User: A tyrosine on a helix, beside an exposed strand and a methionine-bearing loop, marks this site on TsaE, a tRNA threonylcarbamoyladenosine biosynthesis protein from Enterococcaceae.

The target sequence is: MIQINGLQEMEQLGMLLGQTAQGGNVLILSGDLGAGKTTLSKSIAKGLGIQQMIKSPTYTLIREYDEGRLPFYHMDVYRIDGDVEGMGLEEYFEGDGLCVVEWGELLTELPEDYLHLTIHKVADEEDKREMAFKAHGKLATDWLAKVKAVGKFHE

The starting 92-residue minibinder is: SLLEELYRYLKRYEDEYPFGISRLGDRLRIFALREYADNVRAVLRSFAGSPGFKPISSPLPYVVISVRRYPDGSLVFRDLRTGEVLYLLPPR

How do they meet?

Advisor: That tyrosine is target Tyr92, contacted by binder Ser22, Leu24 and Phe31. Binder Gly20 pairs backbones with target Thr60, and salt bridges surround a hydrophobic centre. All structures and binding effects here are computed, and none has been tested experimentally.

User: Each step mutates the incumbent, the best design so far. Categorise I21V: affinity-enhancing, reducing or neutral?

Advisor: Predicted to be affinity-enhancing, so it becomes the incumbent. On the binder's first strand, isoleucine grazes target Ile62 and Glu64, while the smaller valine grazes only Glu64. Binder Lys11 gains a hydrogen bond to the target backbone and Arg29 loses one, leaving the improvement unexplained.

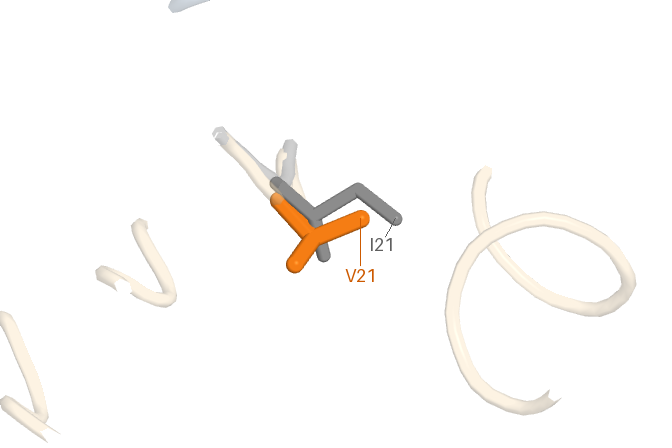
I21V is shown with the old side chain gray and the new orange; target residues, otherwise blue, are too distant to appear. These views use one predicted model apiece and draw its polar contacts as dashes; only those that persist from model to model count as bonds in the text.

User: Predict the consequence of V21K for target engagement.

Advisor: Probably much weaker engagement. Lysine only brushes target Ile62 and Glu64, while binder Glu14 and Asp15 lose their salt bridges to target Arg63. A charge here may disturb the binder's own packing.

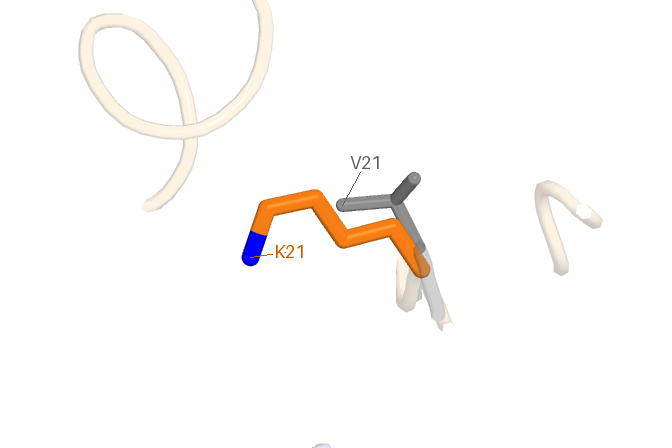
V21K is shown with no target residue near enough to draw.

User: Would F19M, R23A, F31Y and L80I together be preferred over the incumbent?

Advisor: No; neither is predicted to bind better, so the incumbent stays. Binder Ala23 loses salt bridges to target Glu64 and Asp66, while binder Tyr31 keeps phenylalanine's packing and adds hydrogen bonds to target Tyr92 and the Met87 backbone. These may offset each other. Binder positions 19 and 80 remain marginal contacts.

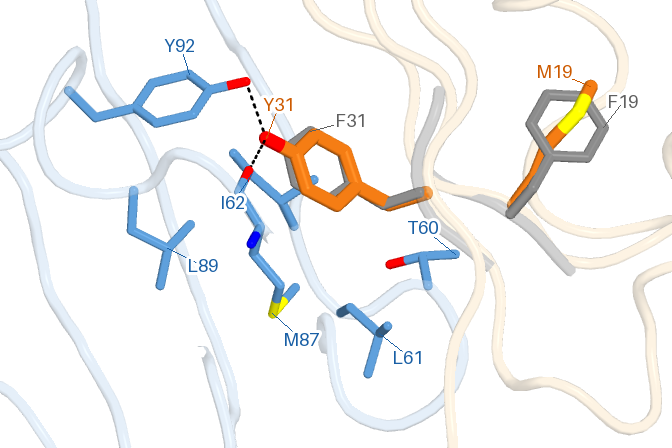
F31Y and F19M are shown with target Thr60, Leu61, Ile62, Met87 and Tyr92.

User: What happens to binding with P18Y, G20I, F31T and L33I?

Advisor: It likely drops sharply, and no reliable complex emerges. Isoleucine may crowd binder Gly20's backbone pairing, and threonine may underfill binder Phe31's place against target Leu61, Ile62, Met87 and Tyr92. No single mutation can be blamed.

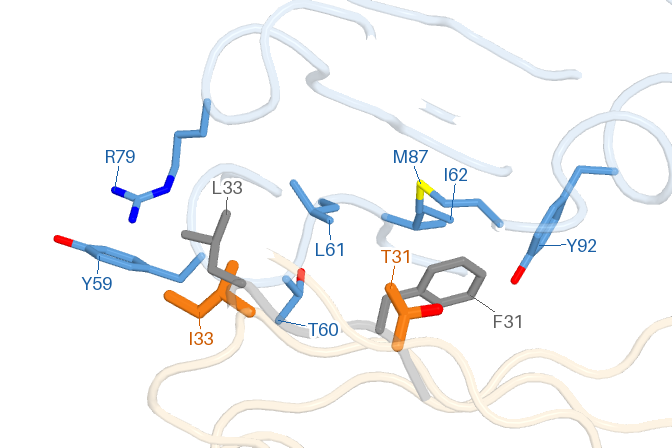
F31T and L33I are shown with target Tyr59, Leu61, Arg79, Met87 and Tyr92.

User: Would D15P bind better or worse than the incumbent?

Advisor: Far worse, by prediction. Asp15, in the binder's first helix, bridges to target Lys55 and Arg63; proline merely skims Lys55. Binder Gly20's backbone bond also disappears, suggesting that proline distorts the helix and what follows.

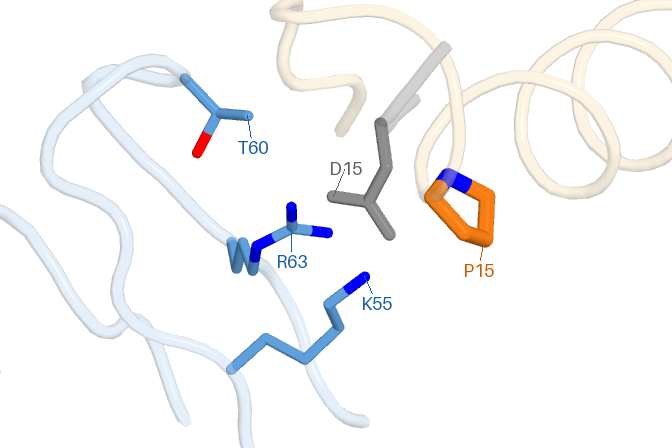
D15P is shown with target Lys55, Thr60 and Arg63.

User: How would you categorise R23N?

Advisor: Affinity-reducing, in the model. This binder loop residue keeps its backbone bond to target Glu64 but loses salt bridges to Glu64 and Asp66. Alanine loses those too in a neutral combination, so charge may be only part of the explanation; here binder Ser22 and Leu24 also lose some packing.

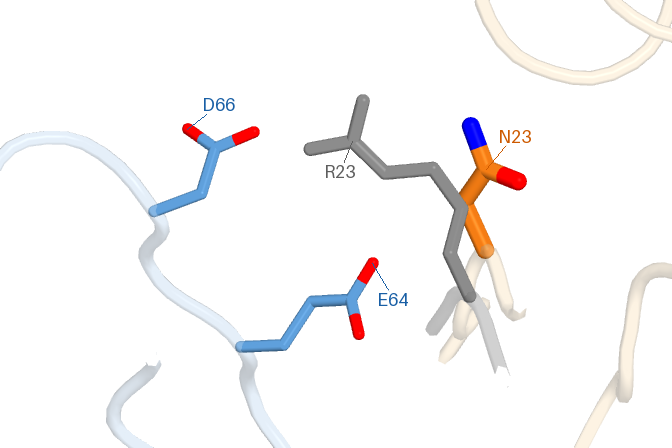
R23N is shown with target Glu64 and Asp66.

User: What consequence do you predict for S22Y?

Advisor: Probably far weaker engagement. Binder Ser22 sits against target Glu64 and hydrogen-bonds to Tyr92. Tyrosine reaches additional target residues, including Ile62 and Leu89, but loses that bond, and binder Gly20's backbone pairing goes too. Its bulk may lever the strand away.

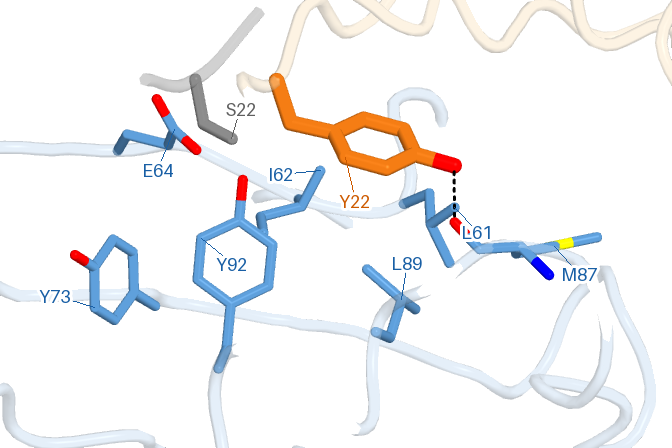
S22Y is shown with target Ile62, Glu64, Met87, Leu89 and Tyr92.

User: Would S22E be preferred over the incumbent?

Advisor: No, the incumbent is expected to bind far better. The variant cannot be placed with confidence. Glutamate would put a negative charge beside target Glu64, plausibly causing repulsion where serine fits.

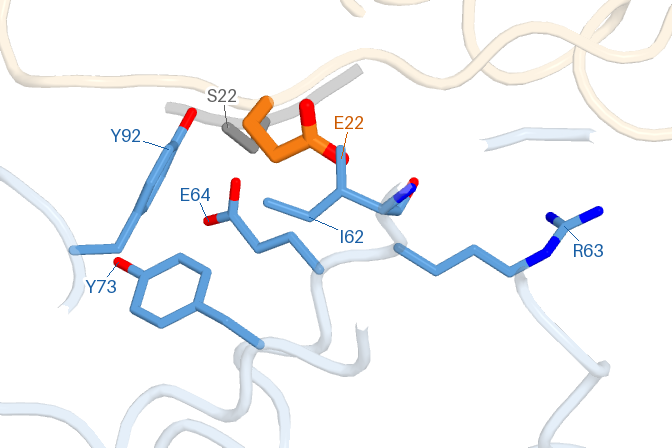
S22E is shown with target Ile62, Glu64, Tyr73 and Tyr92.

User: What happens to binding with P61W?

Advisor: It likely falls steeply. Proline and tryptophan both rest against target Ile80 from a binder loop, and contacts are gained elsewhere, so the contacts do not explain this. The loop may need proline's rigidity.

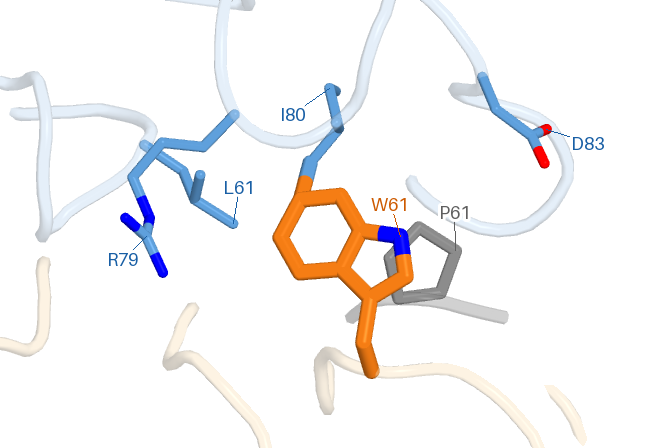
P61W is shown with target Leu61, Arg79, Ile80 and Asp83.

User: Would E14D bind better or worse?

Advisor: Worse than the incumbent, as modelled. The shorter acid on the binder helix still pairs with target Arg63, but binder Asp15 loses its bridge there, and binder Lys11 its bond to target Glu64. Glutamate's reach may suit this network better.

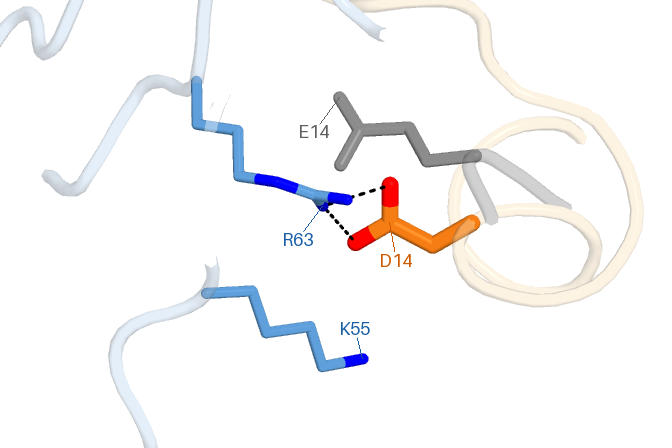
E14D is shown with target Lys55 and Arg63.

User: Categorise E14D, S22Q, L24Y and F31V together.

Advisor: Predicted to be strongly affinity-reducing, with no dependable bound arrangement. Three binder residues contacting target Tyr92 change at once, which may dismantle the packing there. E14D is already unfavorable alone; the others' shares are unknown.

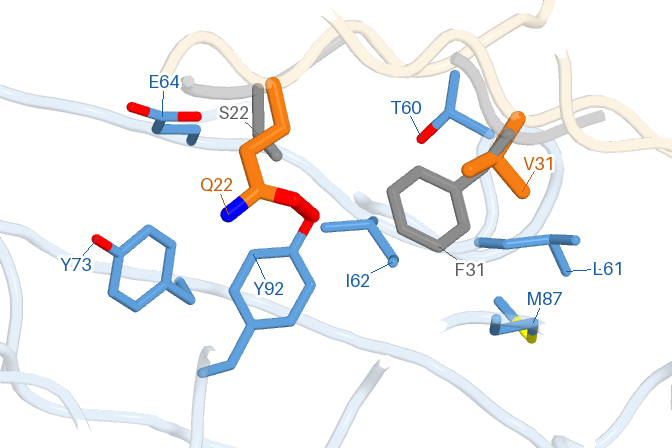
F31V and S22Q are shown with target Leu61, Ile62, Glu64, Met87 and Tyr92.

User: Predict how V64L affects engagement.

Advisor: It probably weakens greatly. Either side chain meets target Met87 from the binder's third strand, but with leucine, binder Pro61 loses its packing against target Ile80, and binder Tyr62 against target Val84. The longer side chain may displace that target loop.

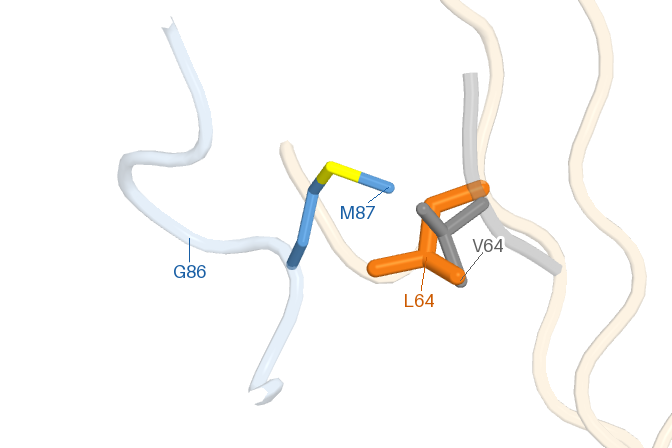
V64L is shown with target Gly86 and Met87.

User: Would R29H be preferred over the incumbent?

Advisor: Yes, it is predicted to bind better, and joins I21V in the incumbent. On the binder's second strand, arginine's salt bridge to target Glu91 gives way to histidine's packing and hydrogen bond with Tyr92. Binder Tyr7 also gains a bond to target Glu64. A compact polar ring may fit better than a flexible charge.

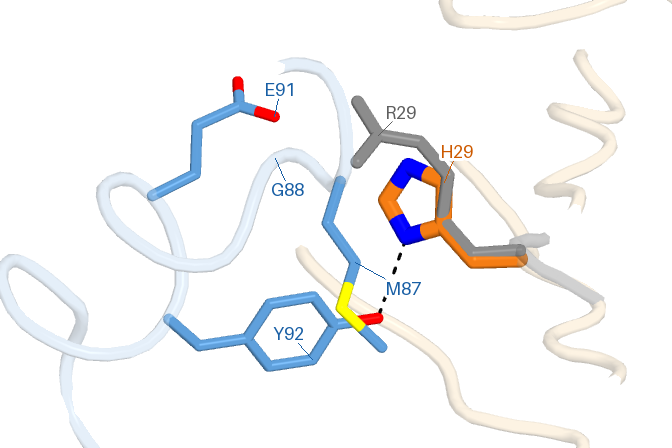
R29H is shown with target Met87, Gly88, Glu91 and Tyr92.

User: What happens to binding with L24R?

Advisor: It likely goes far down. Binder loop residue Leu24 lies against target Glu91 and Tyr92. Arginine gains a salt bridge to Glu91 but leaves Tyr92, and binder Arg23 loses its bridge to target Glu64. Nonpolar contact seems more valuable here.

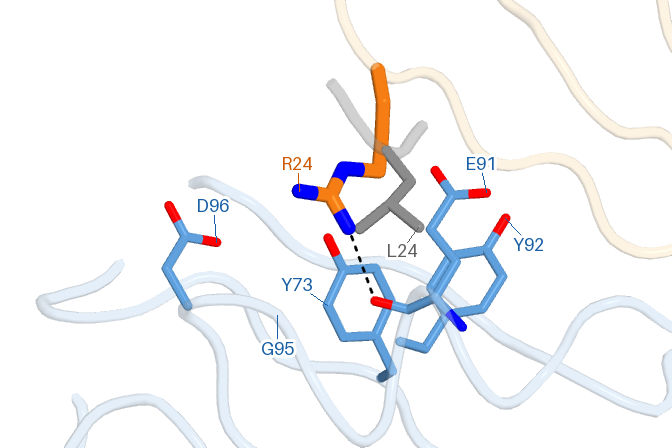
L24R is shown with target Tyr73, Glu91, Tyr92 and Asp96.

User: Would P18L bind better or worse?

Advisor: Neither; the prediction is about the same, so it is not kept. Binder Pro18 packs against target Tyr59, while leucine only grazes Tyr59 and Thr60, suggesting this loop contact matters little.

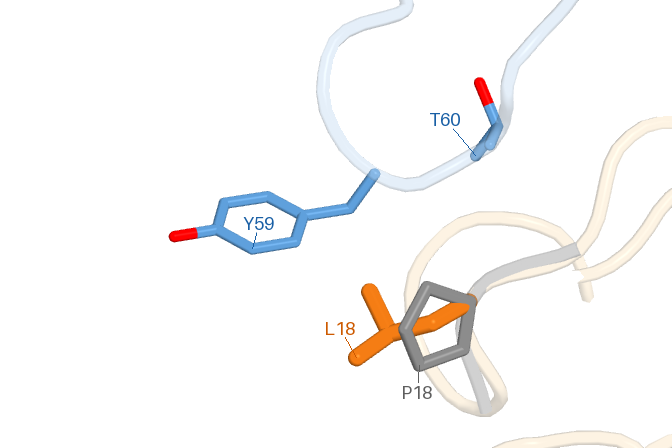
P18L is shown with target Tyr59 and Thr60.

User: Categorise P18L, S22T, L24P and Y70E together.

Advisor: Affinity-enhancing by prediction, so all four enter the incumbent. Binder Thr22 keeps serine's hydrogen bond to target Tyr92 and adds packing against Glu64 and Tyr73. Binder Pro24 retains leucine's contacts and may stiffen the loop. Binder Leu18 makes only glancing contact, and position 70 no steady contact. P18L alone is neutral, but the other contributions cannot be separated.

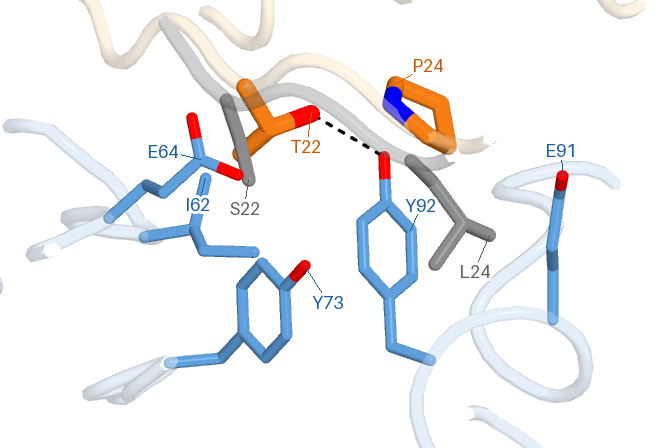
S22T and L24P are shown with target Ile62, Glu64, Tyr73, Glu91 and Tyr92.

User: Predict the consequence of L18H.

Advisor: Probably no change in engagement, so binder Leu18 stays. Histidine restores packing against target Tyr59, again suggesting that this contact adds little.

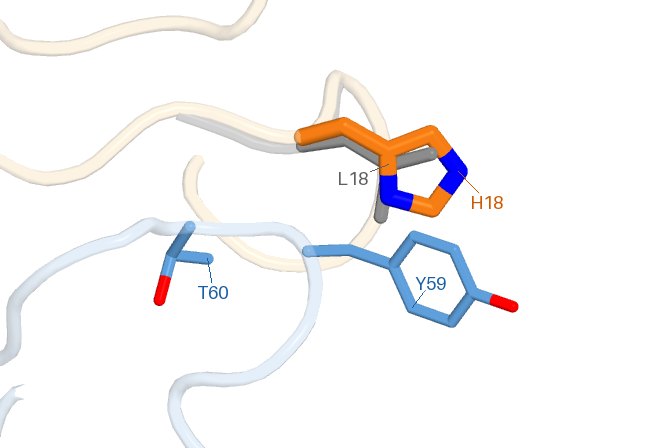
L18H is shown with target Tyr59 and Thr60.

User: Would G20S, P24L, P51F and K54R together be preferred?

Advisor: No, the incumbent is predicted to bind much better. Binder Ser20 hydrogen-bonds to the backbone of target Thr60 and Ile62, but glycine's backbone-to-backbone pairing is gone, and binder Phe31 loses its packing against target Leu61. Binder Leu24 keeps proline's contacts, while positions 51 and 54 make no lasting ones. Crowding at position 20 is plausible, though not isolated.

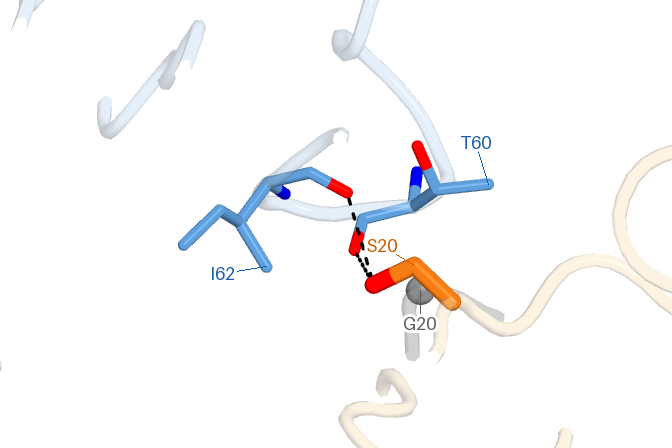
G20S is shown with target Thr60 and Ile62.

User: Which design is best overall?

Advisor: The one carrying P18L, I21V, S22T, L24P, R29H and Y70E, predicted to bind far better than the start.

Its sequence is: SLLEELYRYLKRYEDEYLFGVTRPGDRLHIFALREYADNVRAVLRSFAGSPGFKPISSPLPYVVISVRREPDGSLVFRDLRTGEVLYLLPPR

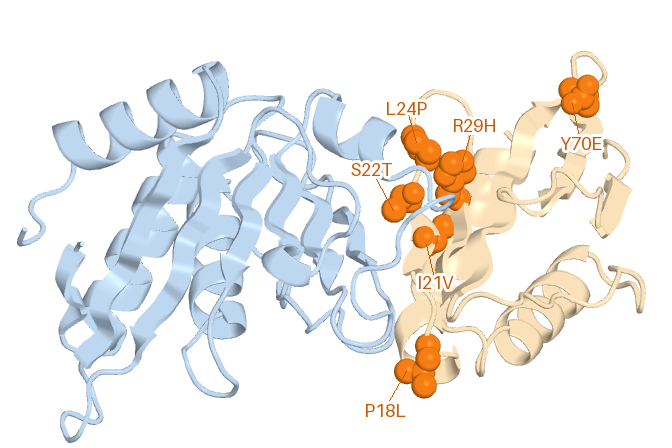
The whole complex is shown with the target pale blue, the binder pale orange and side chains differing from the start as orange spheres.

User: What does this target want from a binder?

Advisor: Around target Tyr92, the predictions favor a small hydroxyl side chain at binder position 22, proline or leucine at 24, histidine at 29 and an aromatic ring at 31. They favor binder Gly20 against the target backbone with Val21 beside it, and compact binder Pro61 and Val64 against target Ile80 and Met87. At the edges, binder Glu14 and Asp15 suit target Arg63 and Lys55, and binder Arg23 suits target Asp66. Binder position 18 tolerates proline, leucine or histidine.

The predictions argue against lysine at binder position 21, bulk or negative charge at 22, arginine at 24, proline at 15, a shorter acid at 14 and larger side chains at 61 or 64, even when these bring new contacts.